A binder for this site on an AbrB/MazE/SpoVT family DNA-binding domain-containing protein from Euryarchaeota faces a mixed chemical problem. Lysines and arginines lie among acidic residues, near a tryptophan, a leucine and a methionine. An antibody must cover nonpolar surface without stranding charges away from water or a partner.

Target sequence: MEKQLKVRKNSTVEDGAVRLSTKLLEELGISAGDMIEVVNSHISKKMRVEELDWMSKKEIELNENEIKNLETKEKAYLTIRL

Starting antibody Fv: VH: QVQLQESGPGLVKPSETLSLTCTVSGGSISIDDYYWGWIRQPPGKGLEWIGSIESDGDTDYNPSLKSRVTISVDTSKNQFSLKMNSMTAADTAVYYCAREEKSPLGENPGYNVEVFDYWGQGTLVTVSS VL: QSALTQPPSVSGAPGQRVAISCTGSSANPGLLKFVHWYQQLPRTAPKLLIYGNNDRPSGVPDRFSGSQSGTSASLVITGLQPEDEADYFCQSIDPDDDYLVFGTGTKVTVL

In silico complex, binder last:
Amino acid sequence: MEKQLKVRKNSTVEDGAVRLSTKLLEELGISAGDMIEVVNSHISKKMRVEELDWMSKKEIELNENEIKNLETKEKAYLTIRL
Amino acid sequence: QVQLQESGPGLVKPSETLSLTCTVSGGSISIDDYYWGWIRQPPGKGLEWIGSIESDGDTDYNPSLKSRVTISVDTSKNQFSLKMNSMTAADTAVYYCAREEKSPLGENPGYNVEVFDYWGQGTLVTVSS
Amino acid sequence: QSALTQPPSVSGAPGQRVAISCTGSSANPGLLKFVHWYQQLPRTAPKLLIYGNNDRPSGVPDRFSGSQSGTSASLVITGLQPEDEADYFCQSIDPDDDYLVFGTGTKVTVL
Repeated sequence: MEKQLKVRKNSTVEDGAVRLSTKLLEELGISAGDMIEVVNSHISKKMRVEELDWMSKKEIELNENEIKNLETKEKAYLTIRL
Repeated sequence: QVQLQESGPGLVKPSETLSLTCTVSGGSISIDDYYWGWIRQPPGKGLEWIGSIESDGDTDYNPSLKSRVTISVDTSKNQFSLKMNSMTAADTAVYYCAREEKSPLGENPGYNVEVFDYWGQGTLVTVSS
Repeated sequence: QSALTQPPSVSGAPGQRVAISCTGSSANPGLLKFVHWYQQLPRTAPKLLIYGNNDRPSGVPDRFSGSQSGTSASLVITGLQPEDEADYFCQSIDPDDDYLVFGTGTKVTVL
């Protein structure tokens, strides 16, 4: 299963993690702490899920280091794979 | 100090398309990281969010209006626009554009807490033959 | 889709306290985690009055305050003044659909 999400930079997300909404986690049947594949074009990385209640389910948050590692930017799209 | 100004016709015939433009001054749609929204208020009634747009063209719409609404942005003109098809008498309202702050409580955590901090003065649109 | 429900009107004499409720539905009880309030003076655009339940923008007097508890939020006006006669709207976002919801509105009358 794949989902495209819009990047939002957030310095409080830990290295190696992405933050997703609680509602999106429920729809995808995954939990905080699970590992998912995050993909940008030719780059993929397994990343740990952090959750936030009251976050947009259309967005994916990650810190500046992971944005650089995935060669992406704020407002670009990333794909997540389960 | 950001200012928003609605422009467009005040009279629309039934079944025709409403087209409104909001001009932003004192700020930049392409540089400033906000949503840009349209809200309407029928005379003597409450407020209804129509939709919002980001500088990259991503939109969110009120589900009850989505089938006949298009919001667009022209960053080179610092404007965003509303088109609403198939207008009826029920669409007579004051139409506001507004700036929508994404993170009024800060980014830690990044709650989805969207609030309209600057509003245009509104423009009355009457749907009549 | 559920709305935020407000009483249609409240009234008070100058100097009194009035409270305006904003109630979510049982289907969307979380709609009230973060509630904003707008004041609309007659024939004017709405103005942001309270955001994030109880934060005031610069220039809003401290006689306006907000609170949130469970499925209800409140705007409180103490020391009611004639210029407070206006319509008041709560607003939140529906977290399930990412869409903005205004309350039904409350007219405050100063007696």

Residues are numbered sequentially along each chain. All structures and effects described here come from computation, and none has been measured in an experiment.

At the start, acidic VH residues pair with target Lys6, Lys58 and Lys75, while CDR-H3 and the VL loops gather around target Trp54. Each candidate is compared with its parent, the best design up to that point.

## VH Gly110 to Phe, VL Phe34 to Trp

Together, VH Gly110 to Phe and VL Phe34 to Trp are predicted to weaken binding greatly. In the parent, Gly110 of CDR-H3 grazes target residues including Asn10, Leu52 and Glu61, and Phe34 of CDR-L1 rests against target Trp54. The candidate cannot be placed reliably on the target. Either larger ring might crowd the interface, but neither can be singled out.

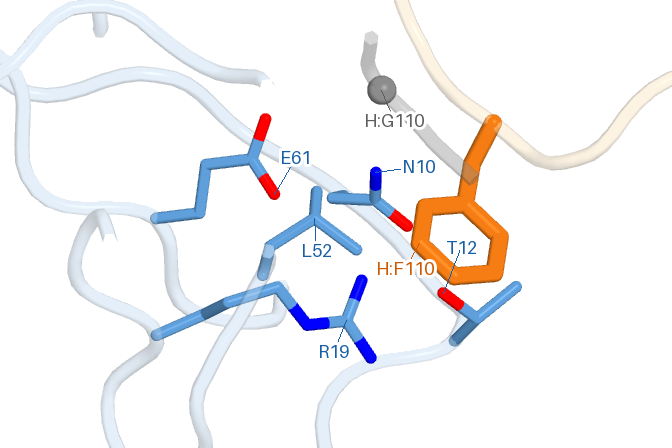
VH Gly110 to Phe near target Asn10, Thr12, Arg19, Leu52 and Glu61, with the old side chain gray, the new one orange and target residues blue. Each close-up shows one of several predicted models, with close polar atoms joined by dashes; some don't hold up in repeat predictions, and the text doesn't count them.

## VH Asn108 to Ser, VL Pro95 to Ala

The candidate with VH Asn108 to Ser and VL Pro95 to Ala is a poorer predicted binder. The parent's asparagine lies against target Thr12, and its CDR-L3 proline against target Trp54. Smaller side chains may give up that packing, although the new binding geometry is too uncertain to confirm this.

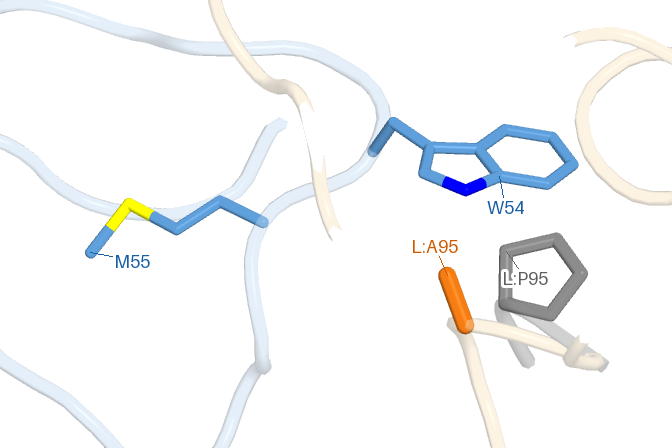
VL Pro95 to Ala beside target Trp54 and Met55, with the candidate overlaid on the parent's pose.

## VH Gly110 to Glu, VL Ile93 to Trp

Combining VH Gly110 to Glu with VL Ile93 to Trp is expected to enhance affinity. Where glycine only brushed the target, glutamate packs against Leu52 and makes a backbone hydrogen bond to Asn10. In CDR-L3, tryptophan retains the isoleucine's contact with target Trp54 and extends to Met55 and Ser56.

Nearby, VH Tyr111 gains a hydrogen bond to target Asp53, VH Pro109 takes over from Asn108 against target Thr12, and VH Glu107 loses its bond to target Asn10. Broader packing plausibly explains the gain, but the two contributions cannot be separated. This candidate becomes the parent.

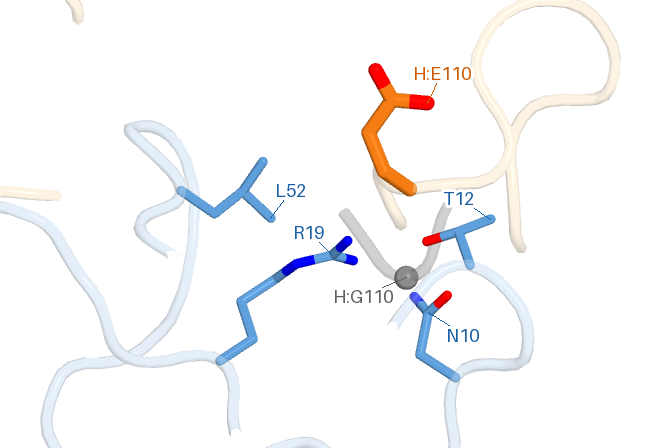
VH Gly110 to Glu near target Asn10, Thr12, Arg19 and Leu52, with the old binder overlaid on the new pose.

## VH Lys102 to Arg, VH Leu105 to Val

A large predicted gain follows from VH Lys102 to Arg with VH Leu105 to Val, both in CDR-H3. The lysine forms a salt bridge with target Glu59 and sits near the like charge of target Arg8. Arginine pairs with target Glu61 instead and packs against Arg8. Its flat guanidinium group can stack on another despite their shared charge, which may suit this spot.

Neither residue at VH position 105 contacts the target consistently, so arginine is the likelier cause, though it is not tested alone. Elsewhere, VH Val113 meets target Trp54, while VH Asp60 loses its salt bridge to target Lys58. Both replacements carry forward.

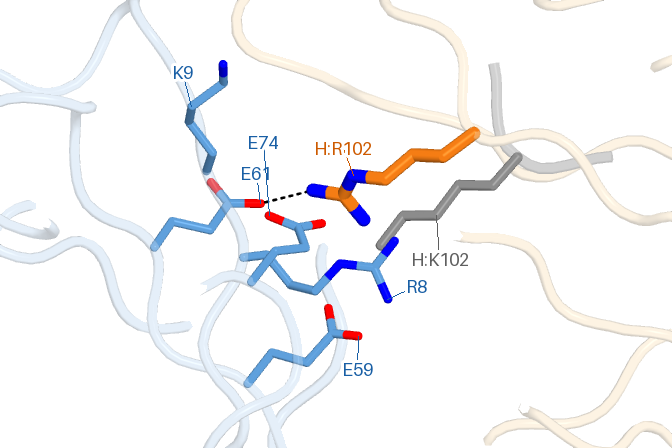
VH Lys102 to Arg among target Arg8, Lys9, Glu59, Glu61 and Glu74.

## VH Glu110 to Gln, VL Phe34 to Lys

The pairing of VH Glu110 to Gln and VL Phe34 to Lys is predicted to be severely damaging. Glutamine still lies against target Leu52 but lacks the backbone bond to Asn10, which VH Pro109 now makes. Lysine hardly reaches target Trp54, where phenylalanine offered an aromatic surface. VH Arg102 also loses its hold on target Arg8 and Glu61. The cost may therefore reflect both lost ring packing and a shifted CDR-H3, and the parent stays.

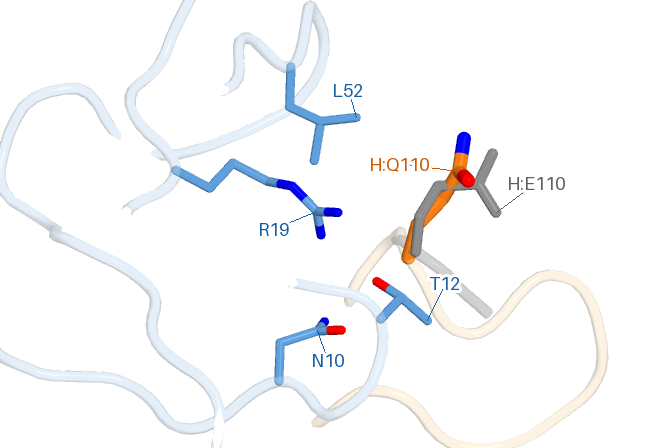
VH Glu110 to Gln with target Asn10, Thr12, Arg19 and Leu52.

## VH Gly106 to Lys

On its own, VH Gly106 to Lys is predicted to strengthen binding. This CDR-H3 position has no lasting contact with the target before or after, so the effect appears indirect. VH Arg102 gains a hydrogen bond to the backbone of target Lys9, while VH Glu54 loses a salt bridge to target Lys75. Replacing a flexible glycine may favor a useful loop shape. The lysine joins the parent.

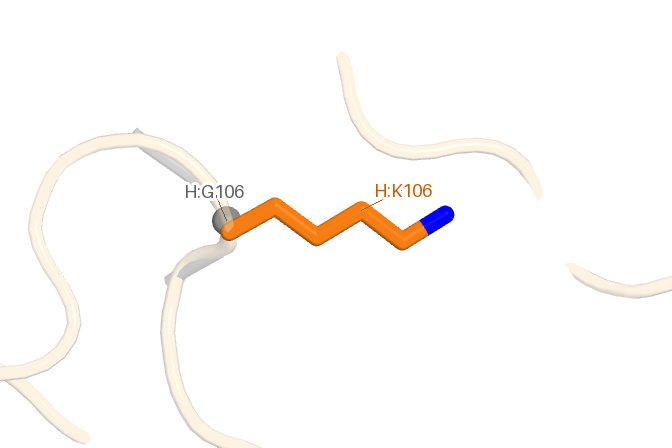
VH Gly106 to Lys, with no target residue near enough to draw.

## VH Ser55 to Asp

Predicted binding is essentially unchanged by VH Ser55 to Asp. Neighboring CDR-H2 acids pair with target Lys6, but neither serine nor aspartate here engages the target steadily. The added charge apparently finds no partner and is not kept.

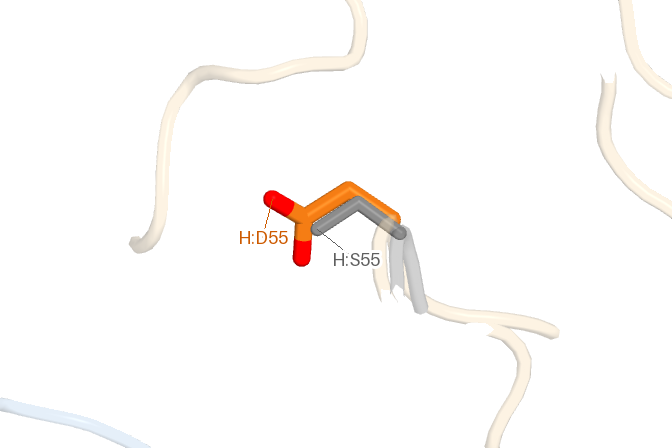
VH Ser55 to Asp, with no target residue within drawing range.

## VH Pro109 to Gly

VH Pro109 to Gly is expected to reduce affinity sharply. Proline rests on target Thr12 and restricts the CDR-H3 backbone, whereas glycine offers neither a side chain nor that restraint. No dependable model of the new complex emerges, so lost packing and added flexibility both remain possible causes. Proline stays.

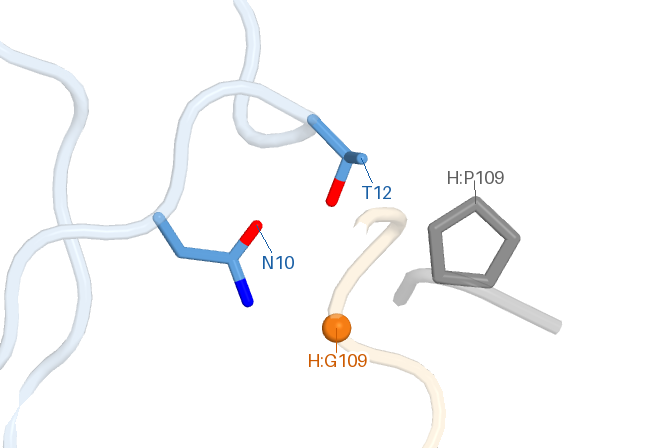
VH Pro109 to Gly beside target Asn10 and Thr12.

## VH Ile31 to Ser

In CDR-H1, VH Ile31 to Ser is predicted to be tolerated, with no clear gain. Neither side chain maintains contact with the target. Adjacent VH Asp32 picks up a backbone hydrogen bond to target Lys75 without evident benefit, and the parent is retained.

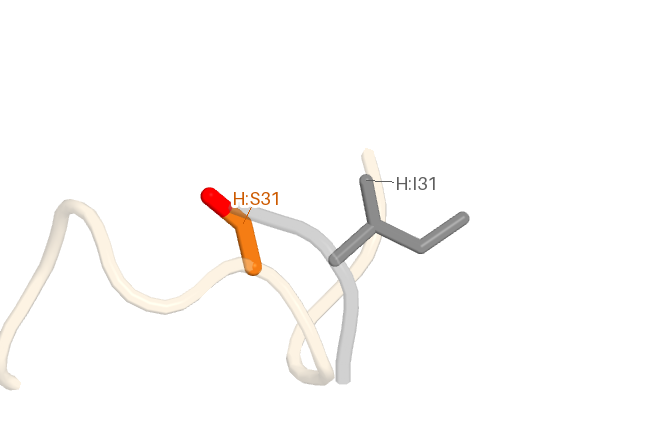
VH Ile31 to Ser, with no target residue close enough to appear.

## VH Glu107 to Gly, VH Glu114 to Thr

With VH Glu107 to Gly and VH Glu114 to Thr, expected affinity stays about level. Position 107 has no stable target contact in either design, but threonine gives up the salt bridge from Glu114 to target Arg8. That arginine instead gains a hydrogen bond with VH Tyr35 and a salt bridge with VH Glu54, which may compensate, although some CDR-H1 contacts with target Lys6 and Lys75 disappear. Neither replacement is kept.

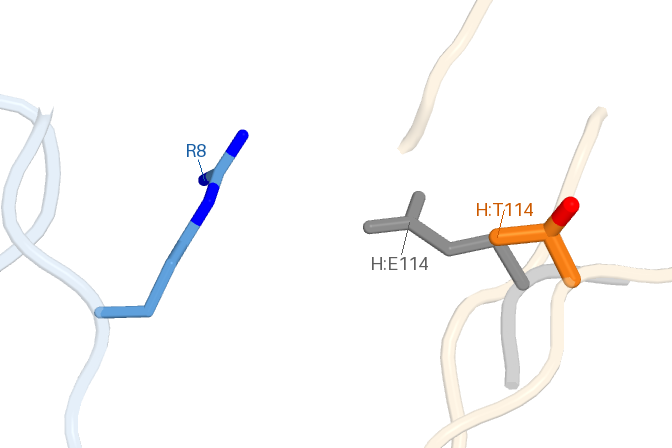
VH Glu114 to Thr beside target Arg8.

## VL Tyr99 to Val

The replacement VL Tyr99 to Val is predicted to be neutral. This CDR-L3 position makes no persistent target contact with either side chain, so removing the ring probably costs the interface little. The parent remains in place.

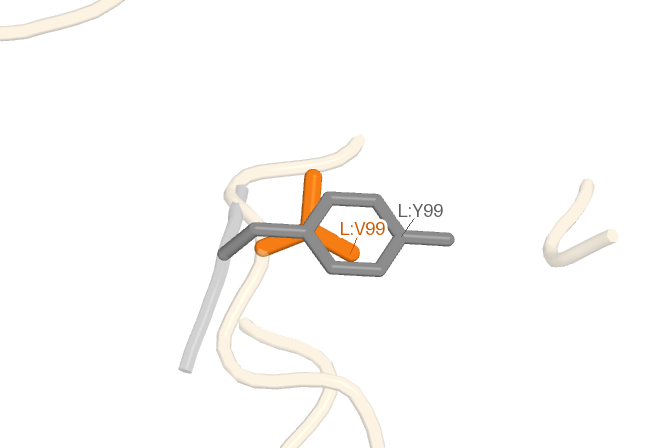
VL Tyr99 to Val, with no target residue near enough to show.

## VH Asp33 to Leu, VH Asp58 to Ile

VH Asp33 to Leu plus VH Asp58 to Ile gives a predicted binder comparable to the parent. Leucine forfeits a salt bridge with target Lys75 but removes a negative charge near target Glu74. Isoleucine loses the salt bridge to target Lys6 and trades a hydrogen bond to target Tyr77 for packing. New salt bridges, from VH Asp32 to target Lys73 and VL Asp96 to target Lys23, may offset the losses. The candidate is set aside.

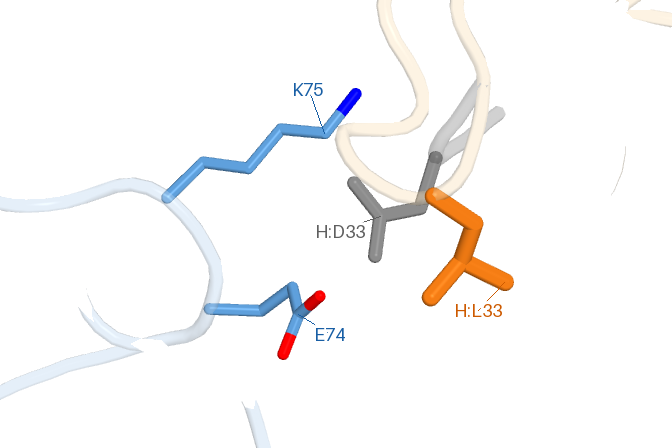
VH Asp33 to Leu beside target Glu74 and Lys75.

## VH Tyr34 to Leu, VH Glu110 to Lys

Little change in binding is predicted for VH Tyr34 to Leu with VH Glu110 to Lys. Leucine preserves the backbone hydrogen bond to target Lys75. Lysine, despite reversing the charge, keeps the backbone bond to target Asn10 and the packing against Leu52, and also reaches Thr12. This suggests that position 110 relies more on its backbone and aliphatic stem than on charge. The parent is unchanged.

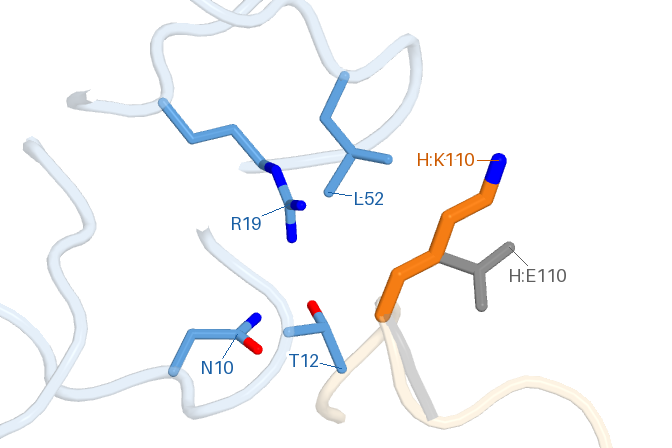
VH Glu110 to Lys near target Asn10, Thr12, Arg19 and Leu52.

## VH Asp33 to Ser

VH Asp33 to Ser brings neither a predicted gain nor a loss. Serine makes a backbone hydrogen bond to target Lys75 in place of the aspartate's salt bridge and packing. Relief of repulsion from target Glu74 may balance the exchange. Aspartate is retained.

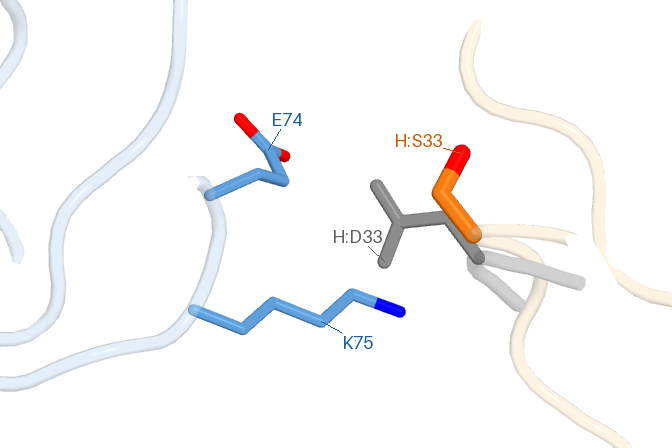
VH Asp33 to Ser next to target Glu74 and Lys75.

## VH Asp33 to Glu, VH Glu110 to Lys

The candidate carrying VH Asp33 to Glu and VH Glu110 to Lys is expected to bind about as well as the parent. The longer acid only skims target Lys75, losing both that salt bridge and the close approach to Glu74. Lysine again preserves the contacts with target Asn10 and Leu52, consistent with a position that accepts either charge. Neither replacement carries forward.

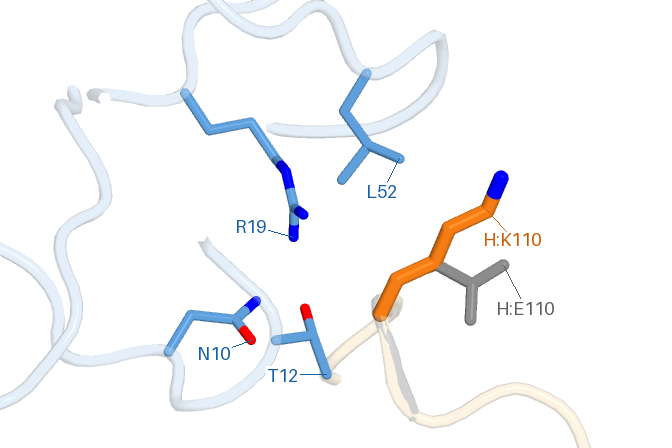
VH Glu110 to Lys alongside target Asn10, Thr12, Arg19 and Leu52.

## What this target wants from a binder

The best design overall, a far better predicted binder than the start, carries VH Lys102 to Arg, Leu105 to Val, Gly106 to Lys and Gly110 to Glu, together with VL Ile93 to Trp.

Final sequences: VH: QVQLQESGPGLVKPSETLSLTCTVSGGSISIDDYYWGWIRQPPGKGLEWIGSIESDGDTDYNPSLKSRVTISVDTSKNQFSLKMNSMTAADTAVYYCAREERSPVKENPEYNVEVFDYWGQGTLVTVSS VL: QSALTQPPSVSGAPGQRVAISCTGSSANPGLLKFVHWYQQLPRTAPKLLIYGNNDRPSGVPDRFSGSQSGTSASLVITGLQPEDEADYFCQSWDPDDDYLVFGTGTKVTVL

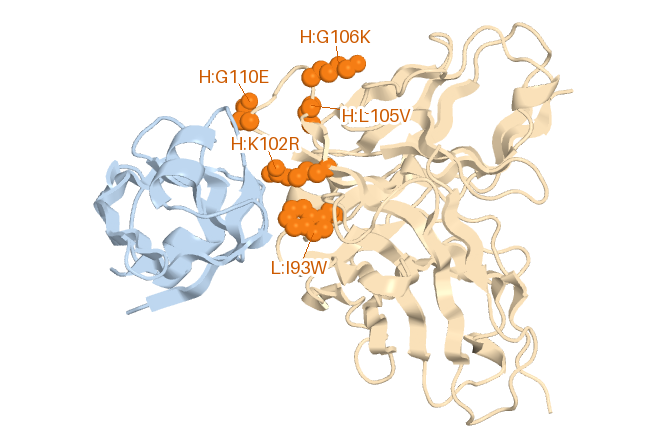
The whole final complex, with the target pale blue, the binder pale orange and side chains that differ from the start as orange spheres.

The predictions favor aromatic and nonpolar side chains around target Trp54, supplied by VL Phe34, Trp93 and Pro95 and by VH Tyr111 and Val113. In CDR-H3, they favor arginine at 102 against target Arg8 and Glu61, lysine over glycine at 106, and proline at 109 against target Thr12. VH position 110 accepts glutamate or lysine, both long, flexible residues that meet target Leu52 while keeping the backbone bond to Asn10.

Acidic VH residues complement target Lys6, Arg8 and Lys75, but those at 33, 58 and 114 appear replaceable. The clearest thing to avoid is glycine at VH position 109. Replacing VL Phe34 or Pro95, shortening VH Asn108, or placing phenylalanine or glutamine at VH position 110 also calls for caution, although those predicted losses arise only in pairs.